# A nanobody against a MerR family transcriptional regulator

The starting design was a nanobody (VHH) modelled against a largely helical surface of a MerR family transcriptional regulator from Microbacteriaceae, whose sequence here may represent just one domain.

Target: MTTLTPSQAAESLGVSAETLRYWERADILSPVGRDAGGRRVYTDGDLESIDVIKCLRETAMPIRTVREFVELARLGVGTELARLQMLRAHRERVLEDLRRQQDALEHIEHKIAHYEQITGWPR

Starting nanobody: QVQLQESGGGTVQPGGSLKLSCSAAPETAIRINIAGWFRQAPGQEREFVAGIYRFYGGTYYADSVKGRFTISRDNAMNAVYLQMNSVKAEDTAVYYCAARKSSSSRLRESNVDYWGQGTQVTVSS

Modelled complex:
């Protein structure tokens, strides 16, 4: 069983030690263990939890929604459907954002084509 | 400089077995969350072979090697292995170890953070 220091955990998952401490204080990440000197130590289970939280945040899931999701996960039995419904709702938001970005790209491409003609600059 | 190093390549008869290893120094391994193997035959594009997650997600394989190859790793990601069984002539290629720092999507050539230098596997009768 391997434990990591805060700096090692941060490096492992690309999340600052400050963010890890914040997630713990905000009840997003369960309290982690401490060594004899009172310093935080992170287990493989802690790293797995951090990876889940990070991956959800990378989808632009709001921190309040991530907290609710993790809280349901901690409760366990019987919460799987509620968690699925949260992910499905977030999927719809991601799809709408994707559509908006596609529309924005089309507008920008139109502008680029216009200015390429005016300037004679093909790149 | 942080690198991956392959070993175990060589010549093997059709139907035989070979085990490839990929090592990473501890300072590199701590950053790896997906690792795997690609291969490139002469004149071909590099293709995915197998991948393994550090935590969840398990293992996954290209269709051409399913049931014949097995990927495994140690707990700390210091070593990743490819057990190649029932090898065929078409498995002849340079095999590359590959790794990602992120676990958010599967290993693809375009999203690899660390590459090994490659090890030759030759299947010949």
């Amino acid at each position: 069983m391997t434990t990591l220091t805060p700096s090692q955990a941060a490096e492992s998952l690309g999340v600052s030690a400050e963010t890890l401490r914040y997630w713990e204080r905000a009840d997003i990440l369960s309290p982690v263990g401490r060594d004899a000197g009172g310093r935080r130590v992170y287990t493989d289970g802690d790293l797995e939890s951090i990876d889940v939280i990070k991956c959800l945040r990378e989808t632009a899931m709001p921190i309040r929604t991530v907290r609710e999701f993790v809280e349901l996960a901690r409760l366990g039995v019987g919460t799987e459907l509620a968690r699925l419904q949260m992910l499905r709702a977030h999927r719809e938001r991601v799809l709408e954002d994707l559509r908006r970005q596609q529309d924005a790209l089309e507008h920008i491409e139109h502008k680029i084509a216009h200015y390429e003609q005016i300037t004679g600059w093909p790149r | 400089q942080v690198q991956l190093q392959e070993s175990g390549g060589g010549t093997v008869q059709p139907g035989g077995s070979l085990k490839l290893s990929c090592s990473a120094a501890p300072e590199t391994a701590i950053r790896i969350n997906i690792a795997g193997w690609f291969r490139q035959a002469p004149g071909q594009e590099r293709e995915f072979v197998a991948g393994i997650y550090r935590f969840y997600g398990g293992t996954y394989y290209a269709d051409s090697v399913k049931g014949r190859f097995t990927i495994s790793r140690d707990n700390a990601m210091n070593a990743v292995y490819l057990q190649m069984n029932s090898v065929k002539a078409e498995d002849t290629a340079v095999y590359y170890c590959a790794a990602r720092k992120s676990s958010s999507s599967r290993l693809r050539e375009s999203n690899v953070d660390y590459w090994g230098q490659g090890t030759q596997v030759t299947v010949s009768s």

Numbering is sequential along each chain, not by an antibody scheme. Both the structures and the judgments of binding were computed, and nothing was measured.

All three CDR loops met the target. In CDR1, I30 rested on target L4, Q8 and S12, R31 formed a salt bridge with target E11, and N33 hydrogen-bonded to the backbone of target S12. In CDR2, R54 hydrogen-bonded to the same serine, F55 lay against target L47 and E48, and Y56 against target E48 and V52. In CDR3, S103 hydrogen-bonded to target D51.

Every mutation below was made in the nanobody, on the best design so far, and each mutant was compared with that design.

## The loops around target D51

S103→H was predicted to be deleterious. The serine had hydrogen-bonded to target D51, and the histidine mutant could not be placed with confidence. A bulky ring may not fit where a small hydroxyl reached the carboxylate, and the serine stayed.

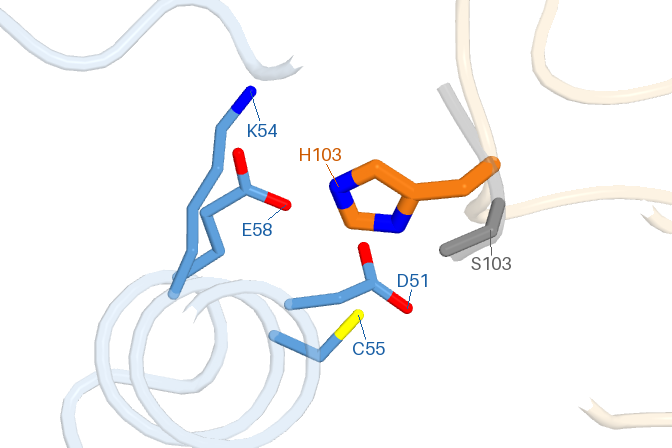
S103→H near target D51, K54, C55 and E58, with the old side chain gray, the new one orange and target residues blue. These views use one predicted model apiece and draw its polar contacts as dashes; the text counts only contacts that most of the models share.

R31→K/N33→P/S104→G was predicted to boost binding, and became the best design so far. The nanobody shifted on the target. Position 31 traded its salt bridge with target E11 for one with D44, and the lysine lay along target T2, L4 and L47. P33 gave up the asparagine's hydrogen bond and set its nonpolar ring against target L13 and D51. Position 104 remained peripheral.

Elsewhere, nanobody V2 gained contact with target E11, K101 with L13, and S102 a hydrogen bond to E58. Nanobody I30 and R54 lost their bonds to target S12, and Y56 its packing against V52. With three mutations and a new pose, no single change could take the credit.

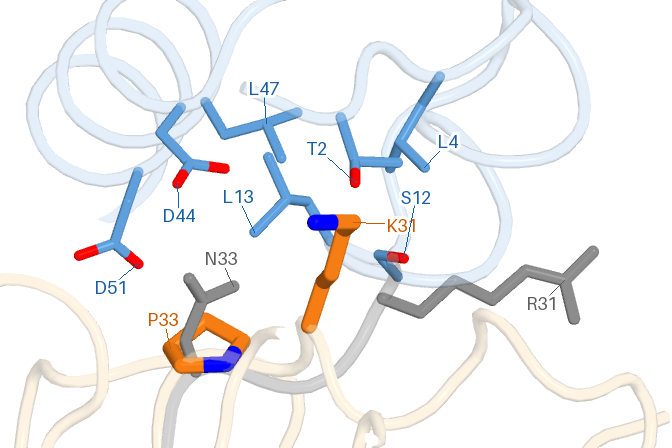
R31→K/N33→P among target T2, L4, S12, L13, D44, L47 and D51, with the old binder laid onto the new pose.

Y56→R was predicted to be beneficial and was carried forward. In the shifted pose, the tyrosine had only grazed target E48, D51 and V52, whereas arginine formed a salt bridge with E48. A long, positive side chain probably made better use of this acidic edge.

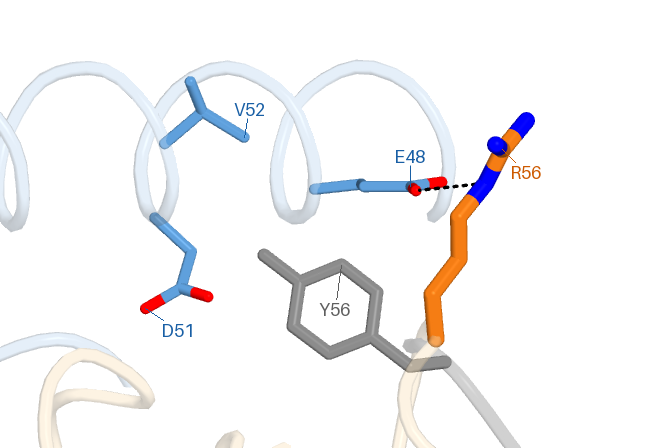
Y56→R beside target E48, D51 and V52.

## CDR1 and CDR2 across the target helices

K31→N/I32→Y was predicted to be neutral and was not adopted. N31 kept a backbone hydrogen bond to target S12 but lost the lysine's contacts with T2, L4, L47 and D44. Y32 rested on target S12, as isoleucine had, and added a hydrogen bond to E11. Nanobody R54 picked up a salt bridge with target D44, and K101 packed against E11. Gains and losses may have cancelled.

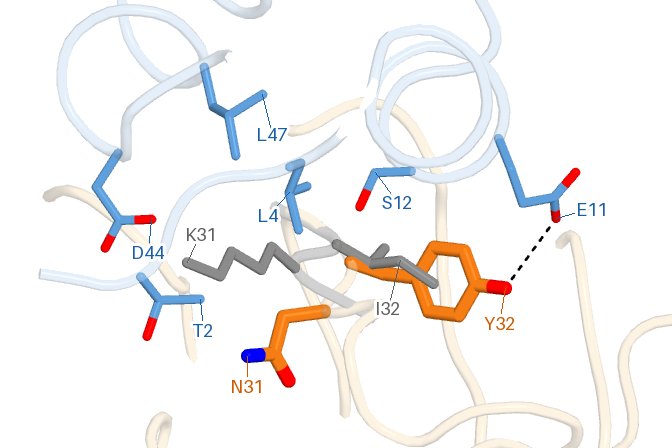
K31→N/I32→Y with target T2, L4, E11, S12, D44 and L47.

I32→D scored far below the best design so far. The isoleucine had leaned on target S12, and with aspartate no reliable pose emerged. A carboxylate might be repelled by nearby target E11, or the loop might need a hydrophobic residue here to hold its shape.

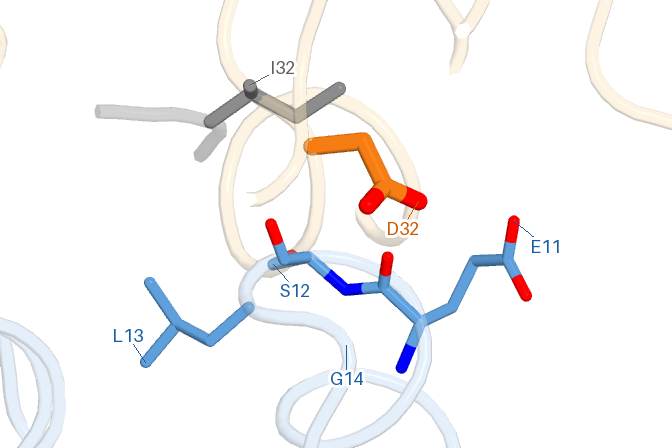
I32→D near target E11, S12, L13 and G14, with the mutant laid onto the earlier pose.

F55→V was predicted to diminish binding sharply. The phenyl ring had covered target L47 and E48, and the mutant's placement was uncertain. Valine is hydrophobic too, but probably too short to cover that surface.

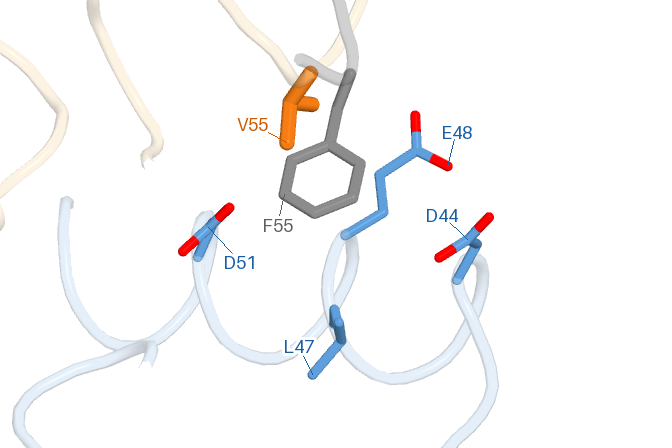
F55→V facing target D44, L47, E48 and D51.

## CDR3 at the target's S12–G14 turn

K101→R was predicted to be advantageous, giving a new best design so far. Lysine had formed a salt bridge with target E11 and lain against L13 and G14. Arginine gave up the bridge, spread across target S12, L13 and G14, and made a backbone hydrogen bond to K54. Since the charge was unchanged, the gain likely came from the fit of its longer, flat-ended side chain.

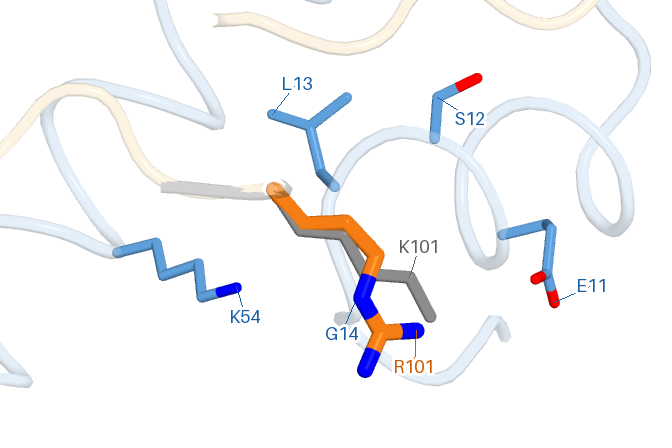
K101→R with target E11, S12, L13, G14 and K54.

For R101→D, the predicted effect was strongly damaging. No dependable pose replaced the arginine's contacts with target S12, L13, G14 and K54. Aspartate lacks the reach to span the turn and would bring negative charge toward target E11.

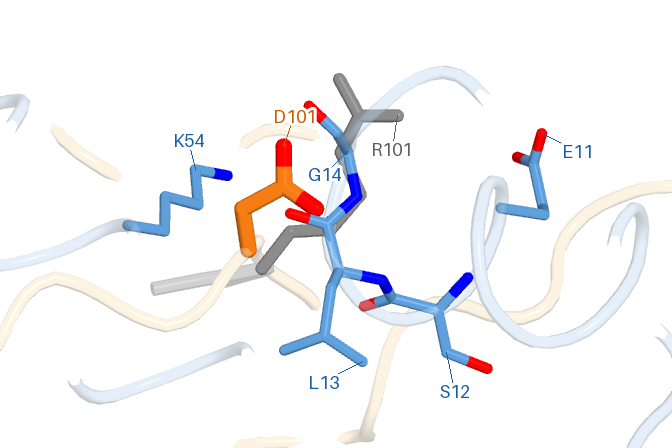
R101→D near target E11, S12, L13, G14 and K54, with the mutant laid onto the earlier pose.

R101→H scored well below the best design so far. Histidine kept the contacts with target L13, G14 and K54, and hydrogen-bonded to the backbone of E11, S12 and G14. Nanobody R54 also gained bonds to target S12, but K31 lost its bond to T2 and its packing against L4 and L47. The shorter, mostly neutral ring may have seated the nanobody less well despite the added hydrogen bonds. R101 stayed.

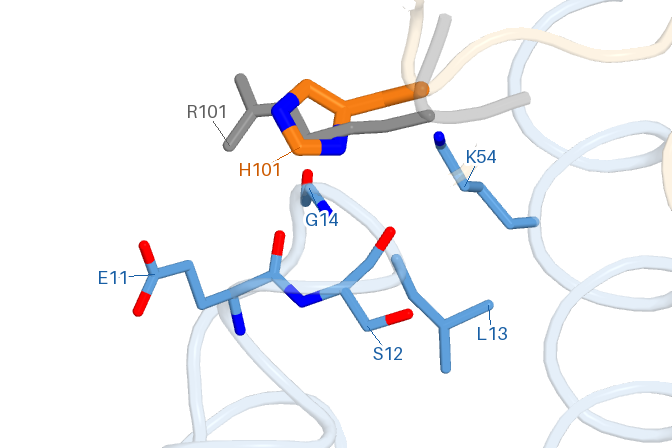
R101→H with target E11, S12, L13, G14 and K54.

## The CDR2 patch and its surroundings

A29→V/F55→P/Y114→F was predicted to be highly deleterious. V29, like alanine, only brushed the target around L4 and Q8. P55 kept contact with target E48 but lost L47 and D51, and F114 lacked the hydroxyl that had bonded to target E11. Nanobody V2 and R101 gained backbone-mediated bonds to E11, while R101 lost its packing on target S12 and S102 its packing on K54. Removing the ring at 55 was a plausible cause, given F55→V, but the mutations were not separated.

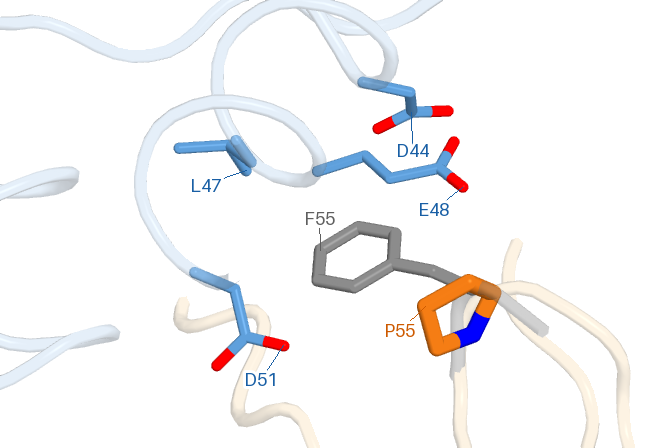
F55→P facing target D44, L47, E48 and D51.

A29→V/R56→Y/Y114→E was predicted to diminish binding. V29 again made only glancing contacts. Y56 lost the salt bridge to target E48, and E114 made no lasting contact where tyrosine had bonded to target E11. Nanobody R101 gained a salt bridge and a hydrogen bond with E11 but left G14, and S102 no longer lay against target K54. The result agreed with the earlier preference for arginine at 56, though an acid near E11 may also have contributed.

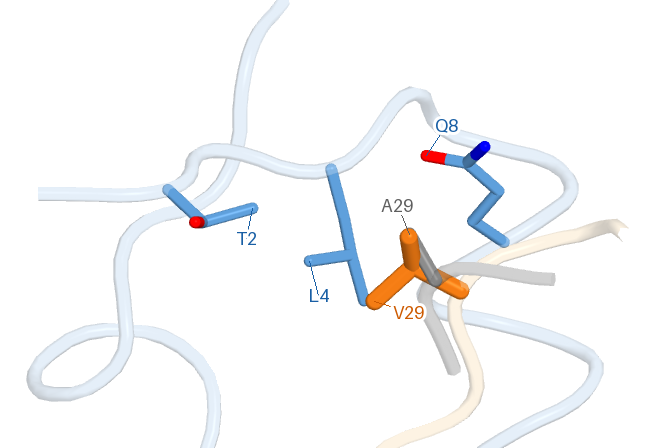
A29→V near target T2, L4 and Q8.

P33→E/F55→Y/R56→H was predicted to be severely damaging. The original residues had together contacted target L13, L47, E48 and D51, and the mutant had no trustworthy pose. Adding an acid near D51 while removing the positive partner of E48 could both be costly, but the blame could not be divided.

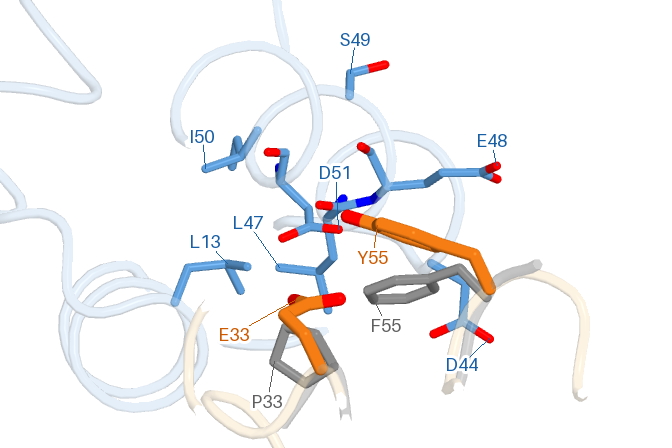
P33→E/F55→Y near target L13, D44 and L47 through D51, with the mutant laid onto the earlier pose.

P33→D fell far below the best design so far in the predictions. Proline had nestled against target L13 and D51, and the aspartate mutant could not be positioned reliably. A carboxylate plausibly suits neither a leucine nor another acid, and the loop would also lose proline's rigidity.

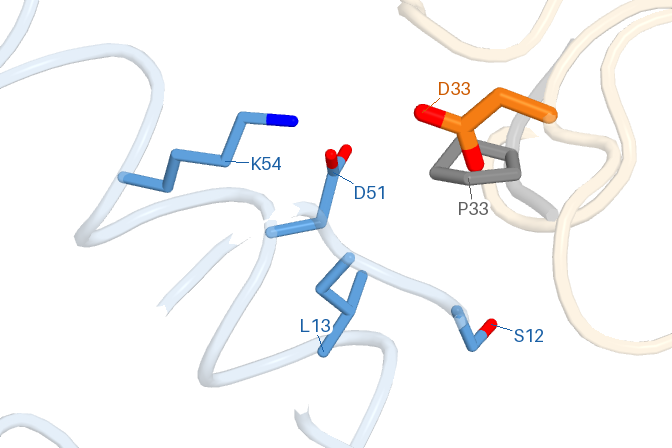
P33→D with target S12, L13, D51 and K54.

F55→Y/R100→E was predicted to weaken binding greatly and left the pose unresolved. F55 had covered target L47, E48 and D51, while R100 had only skimmed target E58. The added hydroxyl may have crowded the patch, or the new acid may have been repelled by E58. Neither mutation was tested alone.

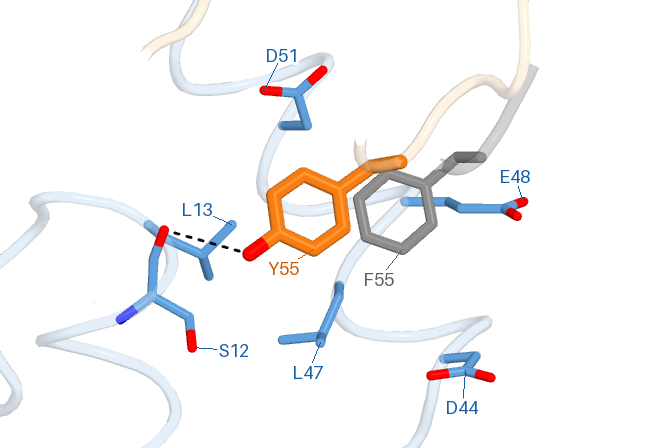
F55→Y with target S12, L13, D44, L47, E48 and D51.

## CDR3 near target E58 and CDR1 near Q8

G104→E was predicted to be strongly deleterious. Glycine had made only slight contact with target C55, yet glutamate left no convincing pose. This position had accommodated serine and glycine, so added bulk or negative charge near target E58 was the likely problem.

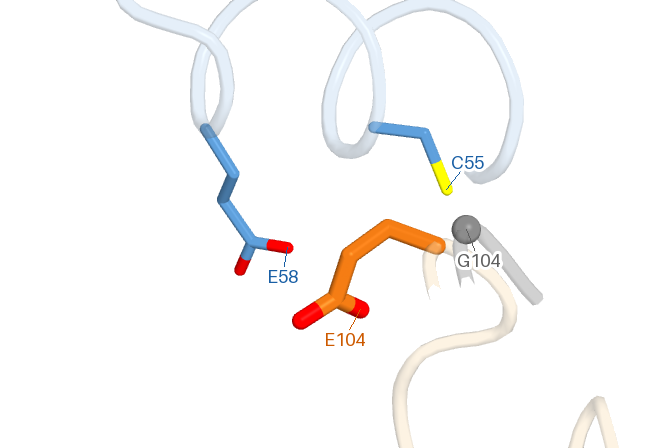
G104→E beside target C55 and E58.

I32→V/R100→Y/S102→A scored far below the best design so far. Position 32 grazed target S12 before and after, and Y100 lost the arginine's faint contact with E58. A102 lost both the serine's hydrogen bond to target E58 and its packing against K54. That was the clearest loss at the interface, though the other mutations may have shared responsibility.

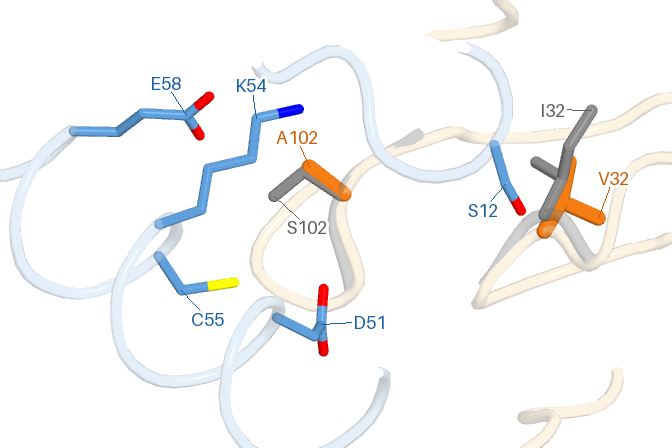
I32→V/S102→A with target S12, D51, K54, C55 and E58.

T28→I/A29→V was predicted to boost binding and was kept. Position 28 had no consistent target contact with either residue. V29 settled against target Q8, which alanine had only brushed, so its extra methyl groups may have filled a small gap. Valine had made no such firm contact in the two earlier mutants carrying it, and an indirect effect of I28 could not be excluded.

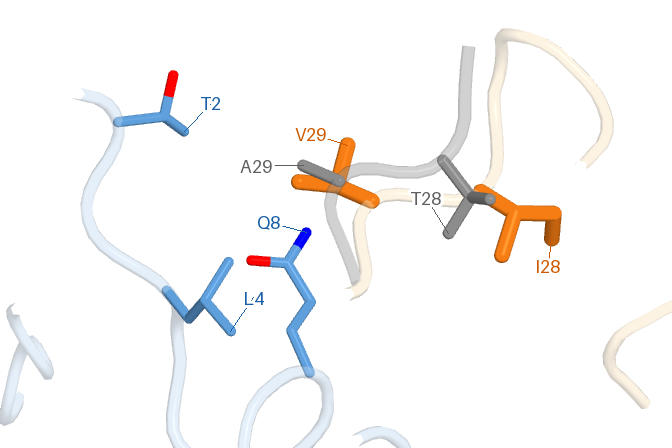
T28→I/A29→V near target T2, L4 and Q8.

## What this target wants from a binder

The best design overall carried T28→I/A29→V/R31→K/N33→P/Y56→R/K101→R/S104→G. It scored far above the start, with a moderately confident predicted interface.

Final nanobody: QVQLQESGGGTVQPGGSLKLSCSAAPEIVIKIPIAGWFRQAPGQEREFVAGIYRFRGGTYYADSVKGRFTISRDNAMNAVYLQMNSVKAEDTAVYYCAARRSSGSRLRESNVDYWGQGTQVTVSS

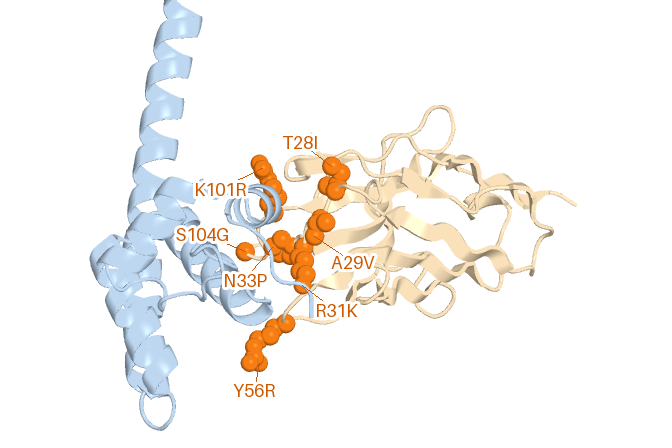
The final complex, with the target pale blue, the nanobody pale orange and side chains that differ from the start as orange spheres.

The predictions favored long, positive side chains at nanobody position 56, paired with target E48, and at 101, where arginine spanned target S12 to G14 and outperformed lysine, histidine and aspartate. K31 bridged to target D44 and covered T2, L4 and L47, although it proved replaceable when accompanied by Y32.

Between these charges, the models favored nonpolar packing, with phenylalanine at 55 over target L47 and E48, proline at 33 against L13 and D51, and possibly valine at 29 against Q8. Hydroxyls supplied the directed contacts, from nanobody S103 to target D51, S102 to E58 and Y114 to E11, though only S103 was tested alone.

Above all, the predictions disfavored new acids facing this acid-rich surface, as single mutations at nanobody positions 32, 33, 101 and 104 showed. They also argued against shrinking the ring at 55, adding bulk at the CDR3 tip, and treating extra hydrogen bonds as proof of a better design.